Client: My target is the bacterial CRISPR-associated endoribonuclease Cas2: MSMTLAVTRNVSPRIRGFLASSMLELAPGVYSAPRLSPAVRDRIWTVLQDWFKAEQEASVVMVWQDANMPGGQSVKTLGLPPVELVELDGLIVTRHP

My starting design is an antibody Fv: VH: QVQLQESGPGLVKPSETLSLTCTVSGFSNDYGNWHWVRQAPGKGLEWLGVIGPLGITKYNTPFTSRLTISVDTSKNQFSLKLSSVTAADTAVYYCARERRSYLPHWGQGTLVTVSS VL: EIVLTQSPDFQSVTPKEKVTITCRASQSIRRHLHWYQQKPDQSPKLLIKHASTLHSGIPSRFSGSGSGTDFTLTINSLEAEDAATYYCQQSYDLLDTFGQGTKLEIK

Predicted complex (target, then binder):
């Protein structure tokens, strides 16, 4: 189990309410769970993907510890702006298209 | 094709607990949020609550003290319990499955009458 | 709680007419509004999702418009089978709500 962080921008109260019931809200739109199993994390993400199709000008970024990934973390994103995540020298960095 | 079927007693005595089960068939491996909605005779639709794949529930405000929604994923079933019923709880009860926040799949509905 | 108010409550309509039903939200719900049709003794049937997207299998005479607080369901060239009660539903918040309904009857 590993710490998971979700950061949202301009999402509906439906998404914020769902995340707040599943994770600790650290600030408006920012959620964390210190010990979240991969199975529970994947279920949360699947719900977000399904609902996100109704969102406008919104974004969600989910990040968690993953020793098998460059820089020790995995990242998933929904919405704008799309950035390209690339590996450079063992770190995940962003590349703007 | 997703199909939903409500089941349970059609008659409940006042002050007792109304208990219904919704059996889901079709897309059994799909995630979804599962809703209960009721409709008193001659009245409009009243949303009761929802349960999601994590077991997280949200209930309509008047029902927060009386309503319990639960899910049994091994049986593809979710259920409703409404305690301390009165004649005002007489209604057709529908289960519905959500997709992308709207409700494309509804059960046939089951009438529950609360009467002495 | 987000209140949805439909207008009119009841309308007697003639076949082939254009019919407009409104739904007004007590606060902005962006485009998180859906329309349902319910015929007597039947379950509700989804017509329009996300304000304006026609659900699969729904006749093109149905259309939806609006965003924010004011939404409209339109039936162009009403048919006899469209006699039903129509409901709007918001999903902007986890606490869903329905409008009180609009009943259409054929003259």
């Amino acid at each position: 189990m590993s710490m998971t962080l979700a950061v949202t921008r301009n999402v509906s109260p439906r998404i914020r309410g769902f995340l707040a019931s599943s994770m600790l809200e650290l600030a408006p739109g920012v959620y964390s769970a210190p010990r979240l199993s991969p199975a529970v994390r994947d279920r949360i993400w699947t719900v977000l993907q399904d609902w996100f199709k109704a969102e406008q000008e919104a974004s969600v970024v989910m990040v968690w510890q993953d020793a098998n990934m460059p820089g020790g973390q995995s990242v998933k994103t929904l919405g704008l702006p799309p950035v390209e995540l690339v590996e450079l020298d063992g770190l995940i960095v962003t590349r703007h298209p | 094709q997703v199909q939903l079927q409500e089941s349970g007693p059609g008659l409940v005595k006042p002050s007792e607990t109304l208990s219904l089960t919704c059996t889901v068939s079709g897309f059994s491996n799909d995630y979804g949020n599962w809703h209960w909605v009721r409709q008193a005779p001659g009245k409009g639709l009243e949303w009761l609550g929802v349960i999601g794949p994590l077991g997280i529930t949200k209930y309509n405000t008047p029902f927060t003290s009386r309503l319990t929604i639960s899910v049994d994923t091994s049986k593809n079933q979710f259920s409703l319990k409404l305690s301390s019923v009165t004649a005002a709880d007489t209604a057709v009860y529908y289960c519905a499955r959500e997709r992308r926040s709207y409700l494309p799949h509804w059960g046939q509905g089951t009438l529950v009458t609360v009467s002495s | 709680e987000i209140v949805l108010t439909q207008s009119p409550d009841f309308q007697s309509v003639t076949p082939k007419e254009k019919v407009t039903i409104t739904c007004r939200a007590s606060q902005s719900i962006r485009r998180h509004l859906h329309w349902y049709q319910q015929k007597p003794d039947q379950s509700p049937k989804l017509l329009i999702k996300h304000a304006s997207t026609l659900h699969s299998g729904i006749p093109s005479r149905f259309s939806g418009s609006g965003s924010g607080t004011d939404f409209t369901l339109t039936i162009n060239s009403l048919e006899a089978e469209d006699a039903a009660t129509y409901y709007c539903q918001q999903s902007y918040d986890l606490l869903d709500t329905f409008g009180q309904g609009t009943k259409l009857e054929i003259k």

How does it sit?

Consultant: Its structure and every binding outcome here are computational predictions, not measurements. Numbering is sequential along each chain, and residues without a chain label belong to Cas2.

Heavy-chain L54 lies against F18, V40, R43 and I44, a largely hydrophobic helical patch. Heavy-chain E98 and light-chain D96 form salt bridges with R14, and heavy-chain E98 also hydrogen-bonds to W51.

Client: Would heavy-chain N33I be a gain or a loss for binding?

Consultant: A predicted gain. This CDR-H1 asparagine only grazes W51, whereas isoleucine packs against it, probably offering the indole ring a better hydrophobic partner. This candidate becomes the reference, the best design so far, on which further substitutions are made and judged.

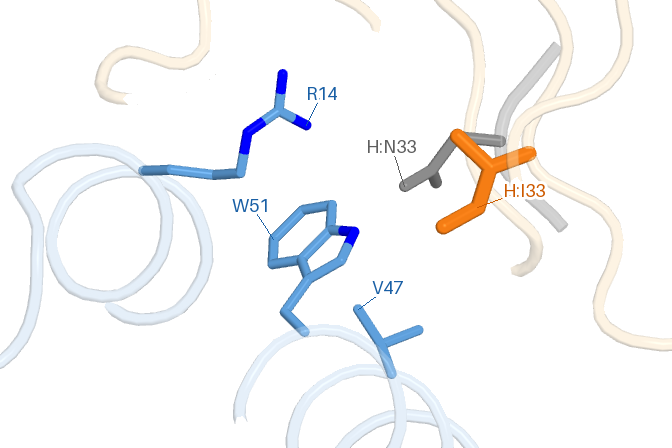
Heavy-chain N33I near R14, V47 and W51, with the old side chain gray, the new one orange and target residues blue. Dashes in these pictures mark polar contacts in a single prediction; some don't hold up in repeat predictions, and the text doesn't count them.

Client: What is the impact of heavy-chain I56M + light-chain R30Y + light-chain Y92R on binding strength?

Consultant: Predicted strength decreases sharply. Methionine keeps F18 and S21 but loses S22. Light-chain Y30 trades hydrogen bonds to N10 for packing on A54, E55 and Q56. Light-chain R92 preserves the old contacts but brings positive charge toward R14. No single substitution can be blamed.

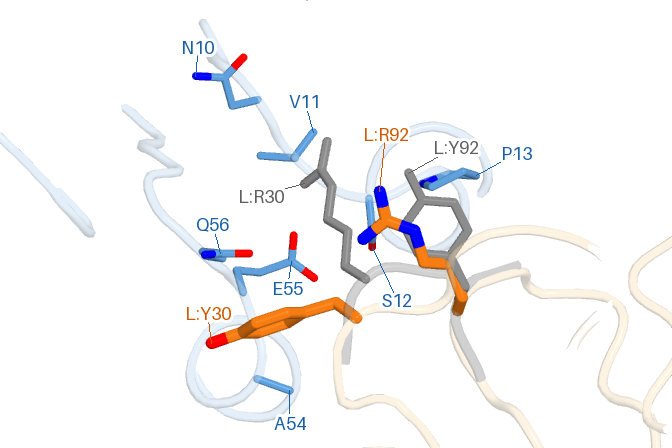
Light-chain R30Y + Y92R with target N10, S12, P13, A54, E55 and Q56.

Client: Give me a call on heavy-chain L54R: keep, cut, or indifferent?

Consultant: Cut; predicted binding worsens. Leucine in CDR-H2 reaches F18, V40, R43 and I44, while arginine retains only V40. A positive side chain probably suits neither the greasy patch nor the neighbouring R43.

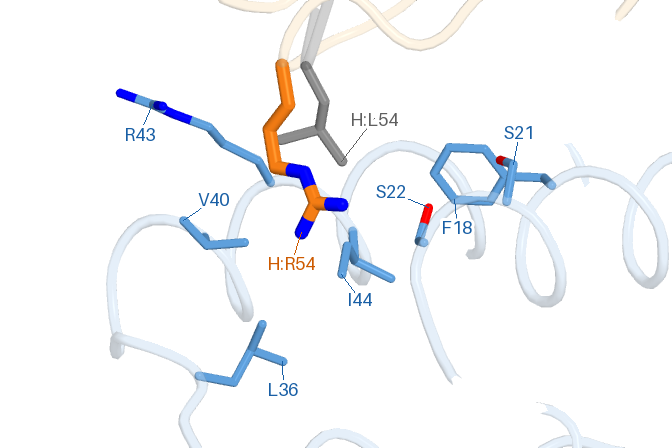
Heavy-chain L54R with target F18, V40, R43 and I44.

Client: True or false: compared with the reference, heavy-chain R100Q + S101R changes binding very little.

Consultant: False; modelled binding deteriorates greatly. In CDR-H3, glutamine keeps the backbone hydrogen bond to D50 but stops packing against D50 and K53. The new arginine gains contacts with S12, W51 and E55, yet puts its charge beside R14. Repulsion, lost packing or both may outweigh those gains.

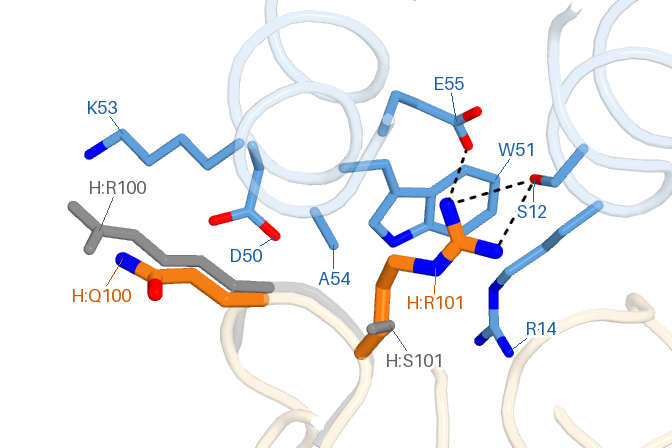
Heavy-chain R100Q + S101R with target S12, R14, D50, W51, K53 and E55.

Client: Is heavy-chain K58N bad news for binding?

Consultant: No, it is predicted to be neither good nor bad. Neither side chain at this CDR-H2 position makes lasting contact with Cas2, which probably explains why removing the charge matters little. The reference stands.

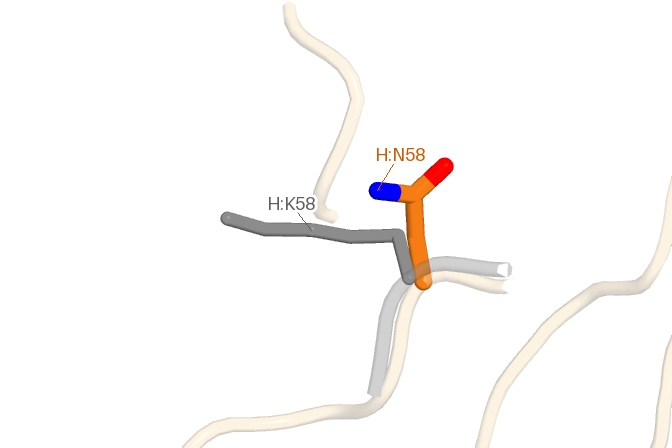
Heavy-chain K58N, with no target residue near enough to draw.

Client: What does heavy-chain K58D + R100P do to affinity?

Consultant: It greatly reduces predicted affinity. Aspartate makes no lasting target contact. Proline touches W51 but gives up the backbone hydrogen bond to D50 and the packing on D50 and K53. Being rigid and lacking an amide hydrogen, proline is the likelier cause, though it is not tried alone.

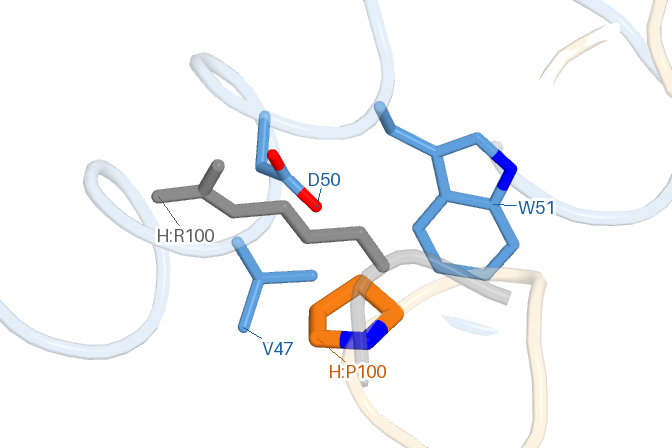
Heavy-chain R100P with target V47, D50 and W51, the old binder overlaid on the new pose.

Client: Would heavy-chain Y31L + P53W + E98V be a gain or a loss?

Consultant: A large predicted loss. In the reference, tyrosine rests on R43 and T46, proline on V47, and glutamate engages R14 and W51. This candidate cannot be placed reliably, so its contacts are unknown. Valine cannot form the salt bridge, and tryptophan may be too bulky, but both explanations are inferences.

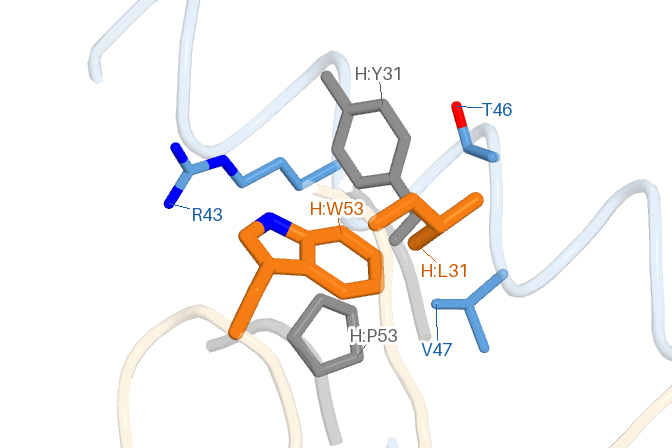
Heavy-chain Y31L + P53W with target R43, T46 and V47, the candidate overlaid on the earlier pose.

Client: Identify the impact of heavy-chain S101E on binding strength.

Consultant: Computed strength is essentially unaffected. Serine touches R14; glutamate also reaches W51 but sits near the negative E55. Added packing and repulsion may cancel, and the reference stays.

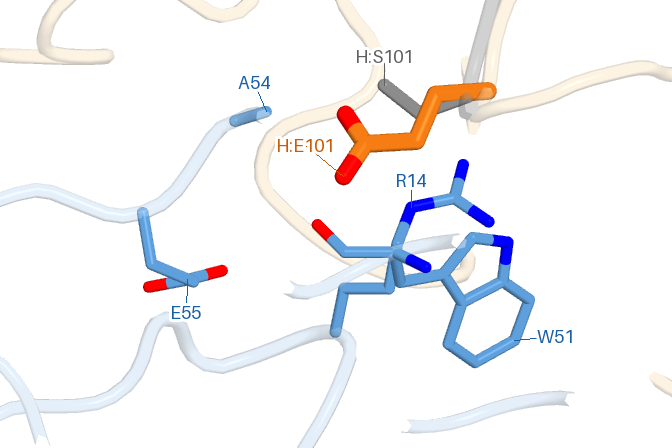
Heavy-chain S101E with target R14, W51, A54 and E55.

Client: Your call on heavy-chain Y31N + R100E: keep, cut, or indifferent?

Consultant: Keep; predicted binding improves. Asparagine stays against R43 and lets go of T46. Glutamate preserves the backbone hydrogen bond and packing, and replaces a like-charge encounter with K53 by a salt bridge, although it now has the negative D50 nearby. Light-chain R30 also gains a salt bridge to E55. The credit cannot be divided, and both substitutions enter the reference.

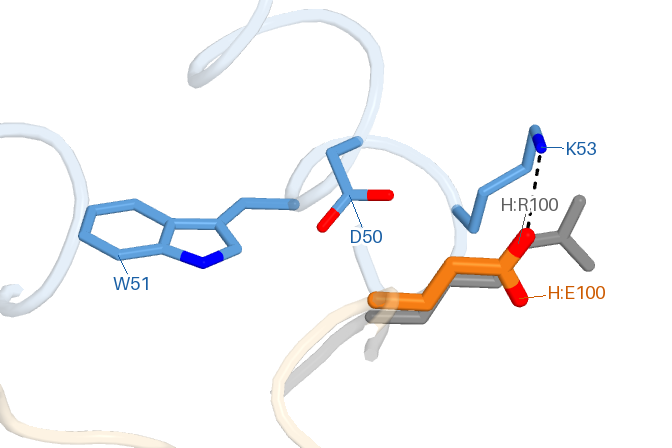
Heavy-chain R100E with target D50, W51 and K53.

Client: True or false: heavy-chain G52L + R99K + S101E changes binding very little.

Consultant: False; modelled binding improves. Glycine in CDR-H2 offers no lasting contact, whereas leucine lies against both F18 and W51. Lysine, like the arginine before it, only brushes D50, and glutamate again adds W51 packing. Since heavy-chain S101E alone is neutral on the earlier reference, leucine bridging two aromatic rings is a plausible but unproven explanation. All three carry forward.

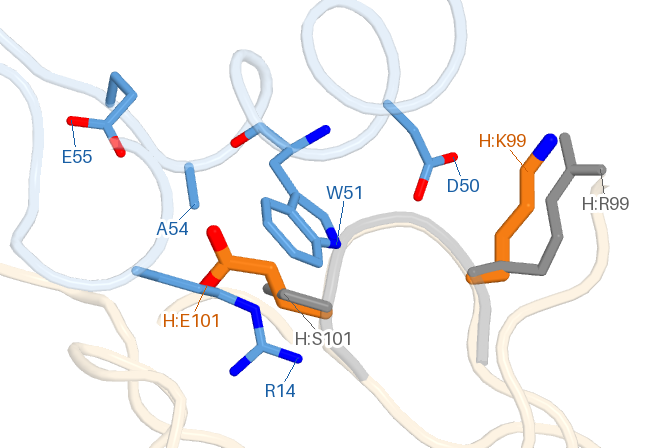
Heavy-chain R99K + S101E with target R14, D50, W51 and E55.

Client: Is heavy-chain L52W + light-chain H50Y bad news for binding?

Consultant: Yes, the prediction is very bad news. Tryptophan still meets F18 and W51, but heavy-chain L54 loses R43 and heavy-chain I56 loses F18, suggesting that its bulk displaces neighbours. In CDR-L2, tyrosine keeps histidine's contact with A54 but loses K53. Either could contribute.

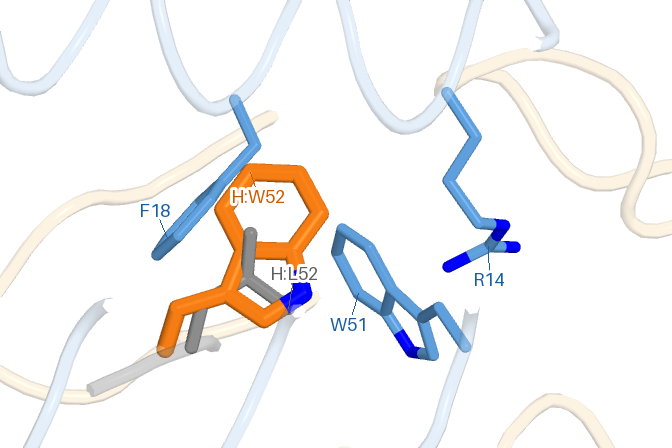
Heavy-chain L52W with target R14, F18 and W51.

Client: What does heavy-chain D30E + E101Q do to affinity?

Consultant: It leaves predicted affinity about the same. Heavy-chain E30 keeps the backbone hydrogen bond to R43 and adds packing there. Glutamine removes the like charge beside E55 and hydrogen-bonds to it and to the W51 backbone, while light-chain R30 loses its E55 salt bridge. The extra contacts bring no net benefit, so neither substitution is kept.

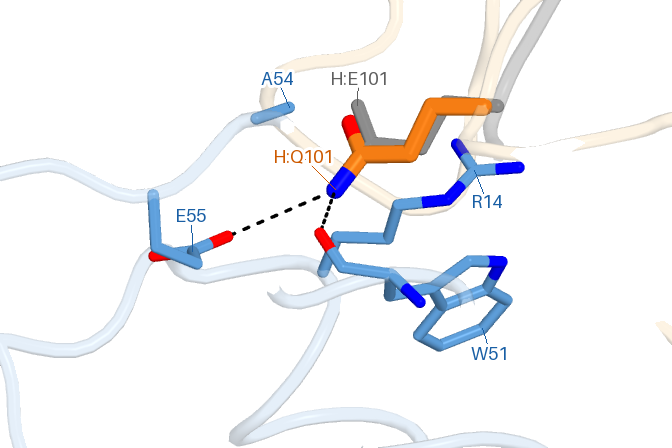
Heavy-chain E101Q with target R14, W51, A54 and E55.

Client: Would heavy-chain E100R be a gain or a loss?

Consultant: Neither one, by prediction, so glutamate stays. Both residues make the backbone hydrogen bond to D50 and lie against D50 and K53. With opposite target charges side by side, those shared contacts seem more important than charge. This also cautions against crediting the earlier gain to heavy-chain R100E alone.

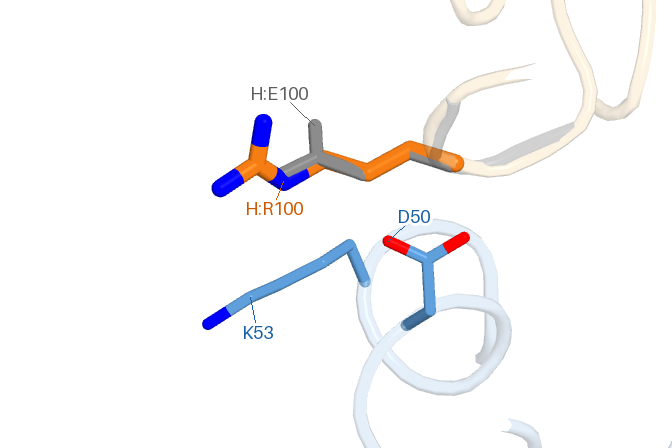
Heavy-chain E100R with target D50 and K53.

Client: How does heavy-chain D30E + E101L + P104L affect binding strength?

Consultant: Expected strength is essentially unaffected, and the reference holds. The backbone bond to R43 persists, and heavy-chain position 104 has no lasting target contact either way. Heavy-chain L101 packs against R14 and W51 as glutamate does, suggesting that negative charge is unnecessary there.

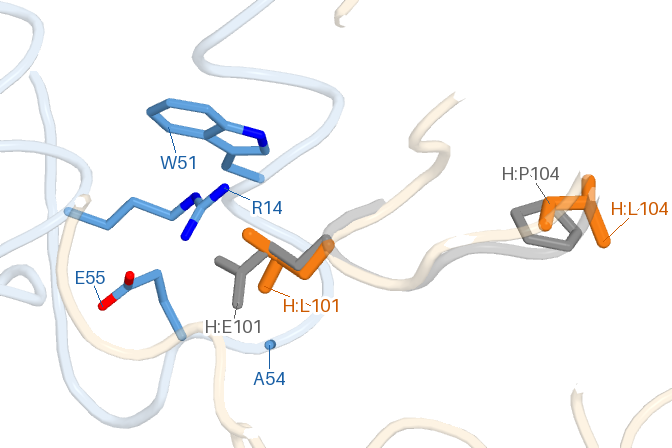
Heavy-chain E101L + P104L with target R14, W51, A54 and E55.

Client: Keep, cut, or indifferent on light-chain R30H?

Consultant: Indifferent; predicted binding is flat. This CDR-L1 arginine hydrogen-bonds to the N10 backbone and forms a salt bridge with E55, while histidine merely skims Q56. Those loop contacts may be worth little because water competes for them, or a regained salt bridge between heavy-chain E100 and K53 may compensate.

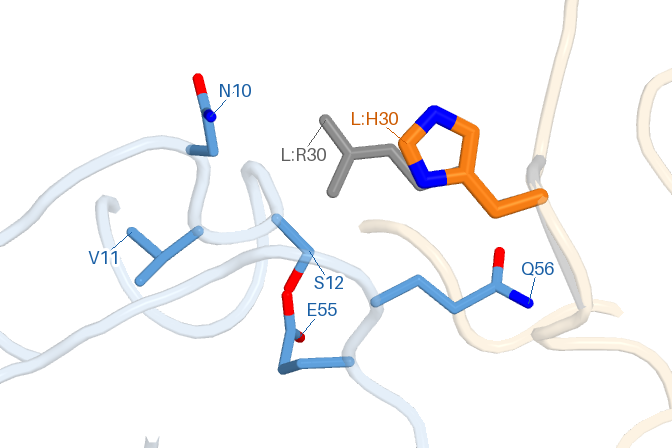
Light-chain R30H with target N10, E55 and Q56.

Client: True or false: light-chain R30S changes binding very little.

Consultant: True, as modelled. Serine replaces arginine's N10 and E55 contacts with a hydrogen bond to Q56, and heavy-chain E100 again pairs with K53. A long, positive side chain appears dispensable here, though the reference retains it.

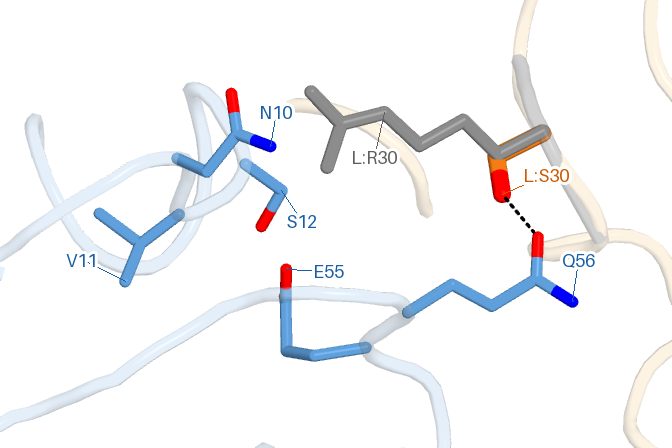
Light-chain R30S with target N10, E55 and Q56.

Client: Is heavy-chain D30P + E100L bad news for binding?

Consultant: Yes, predicted binding weakens. Proline preserves the backbone hydrogen bond to R43. Leucine still lies against D50 and K53, but the backbone bond to D50 disappears, and light-chain R31 and light-chain H50 both lose hold of K53. The same D50 bond is missing with heavy-chain R100P, suggesting that it matters, although both candidates carry another substitution.

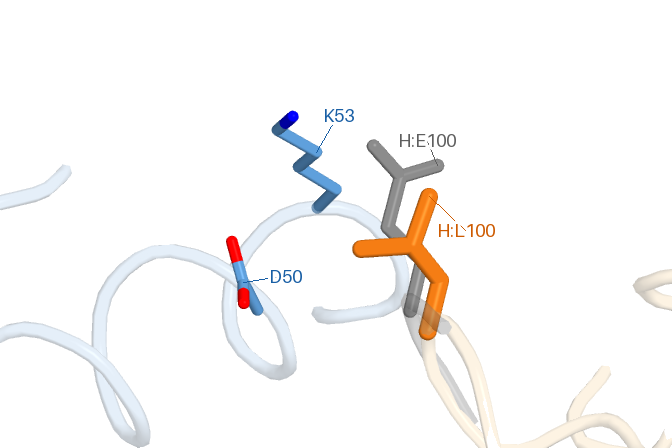
Heavy-chain E100L with target D50 and K53.

Client: Which design is best overall?

Consultant: The one carrying heavy-chain Y31N + N33I + G52L + R99K + R100E + S101E, with the light chain unchanged. It is predicted to bind far better than the start, with a confidently modelled interface: VH: QVQLQESGPGLVKPSETLSLTCTVSGFSNDNGIWHWVRQAPGKGLEWLGVILPLGITKYNTPFTSRLTISVDTSKNQFSLKLSSVTAADTAVYYCAREKEEYLPHWGQGTLVTVSS VL: EIVLTQSPDFQSVTPKEKVTITCRASQSIRRHLHWYQQKPDQSPKLLIKHASTLHSGIPSRFSGSGSGTDFTLTINSLEAEDAATYYCQQSYDLLDTFGQGTKLEIK

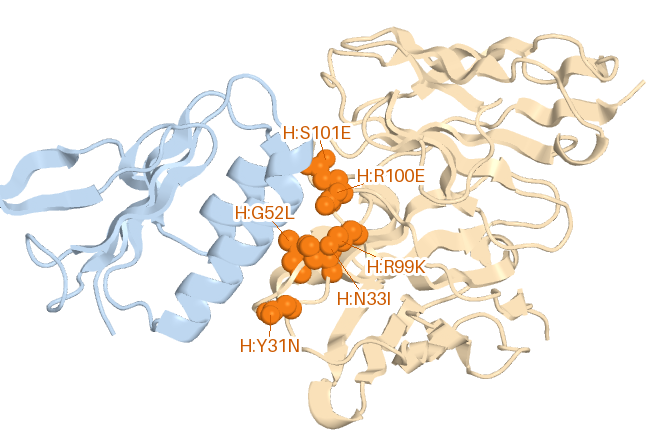
The whole final complex, with Cas2 pale blue, the binder pale orange and side chains that differ from the start as orange spheres.

Client: What does this target want from a binder?

Consultant: The predictions favor medium-sized aliphatic side chains on its helical face: heavy-chain I33 against W51, heavy-chain L54 against V40 and I44, and probably heavy-chain L52 across F18 and W51. Only the first two are supported by single substitutions. The best design also holds R14 with acidic heavy-chain E98 and light-chain D96 and with the CDR-L3 backbone, though no candidate isolates their worth.

At heavy-chain position 100, they favor keeping both the backbone bond to D50 and the packing on D50 and K53, as glutamate and arginine do. Heavy-chain position 101 accepts serine, glutamate, glutamine or leucine, and light-chain position 30 accepts arginine, histidine or serine.

They argue against arginine at heavy-chain position 54. Less certainly, because these come in combinations, they disfavor new positive charge near R14, tryptophan at heavy-chain position 52 or 53, proline or leucine at heavy-chain position 100, and removal of heavy-chain E98.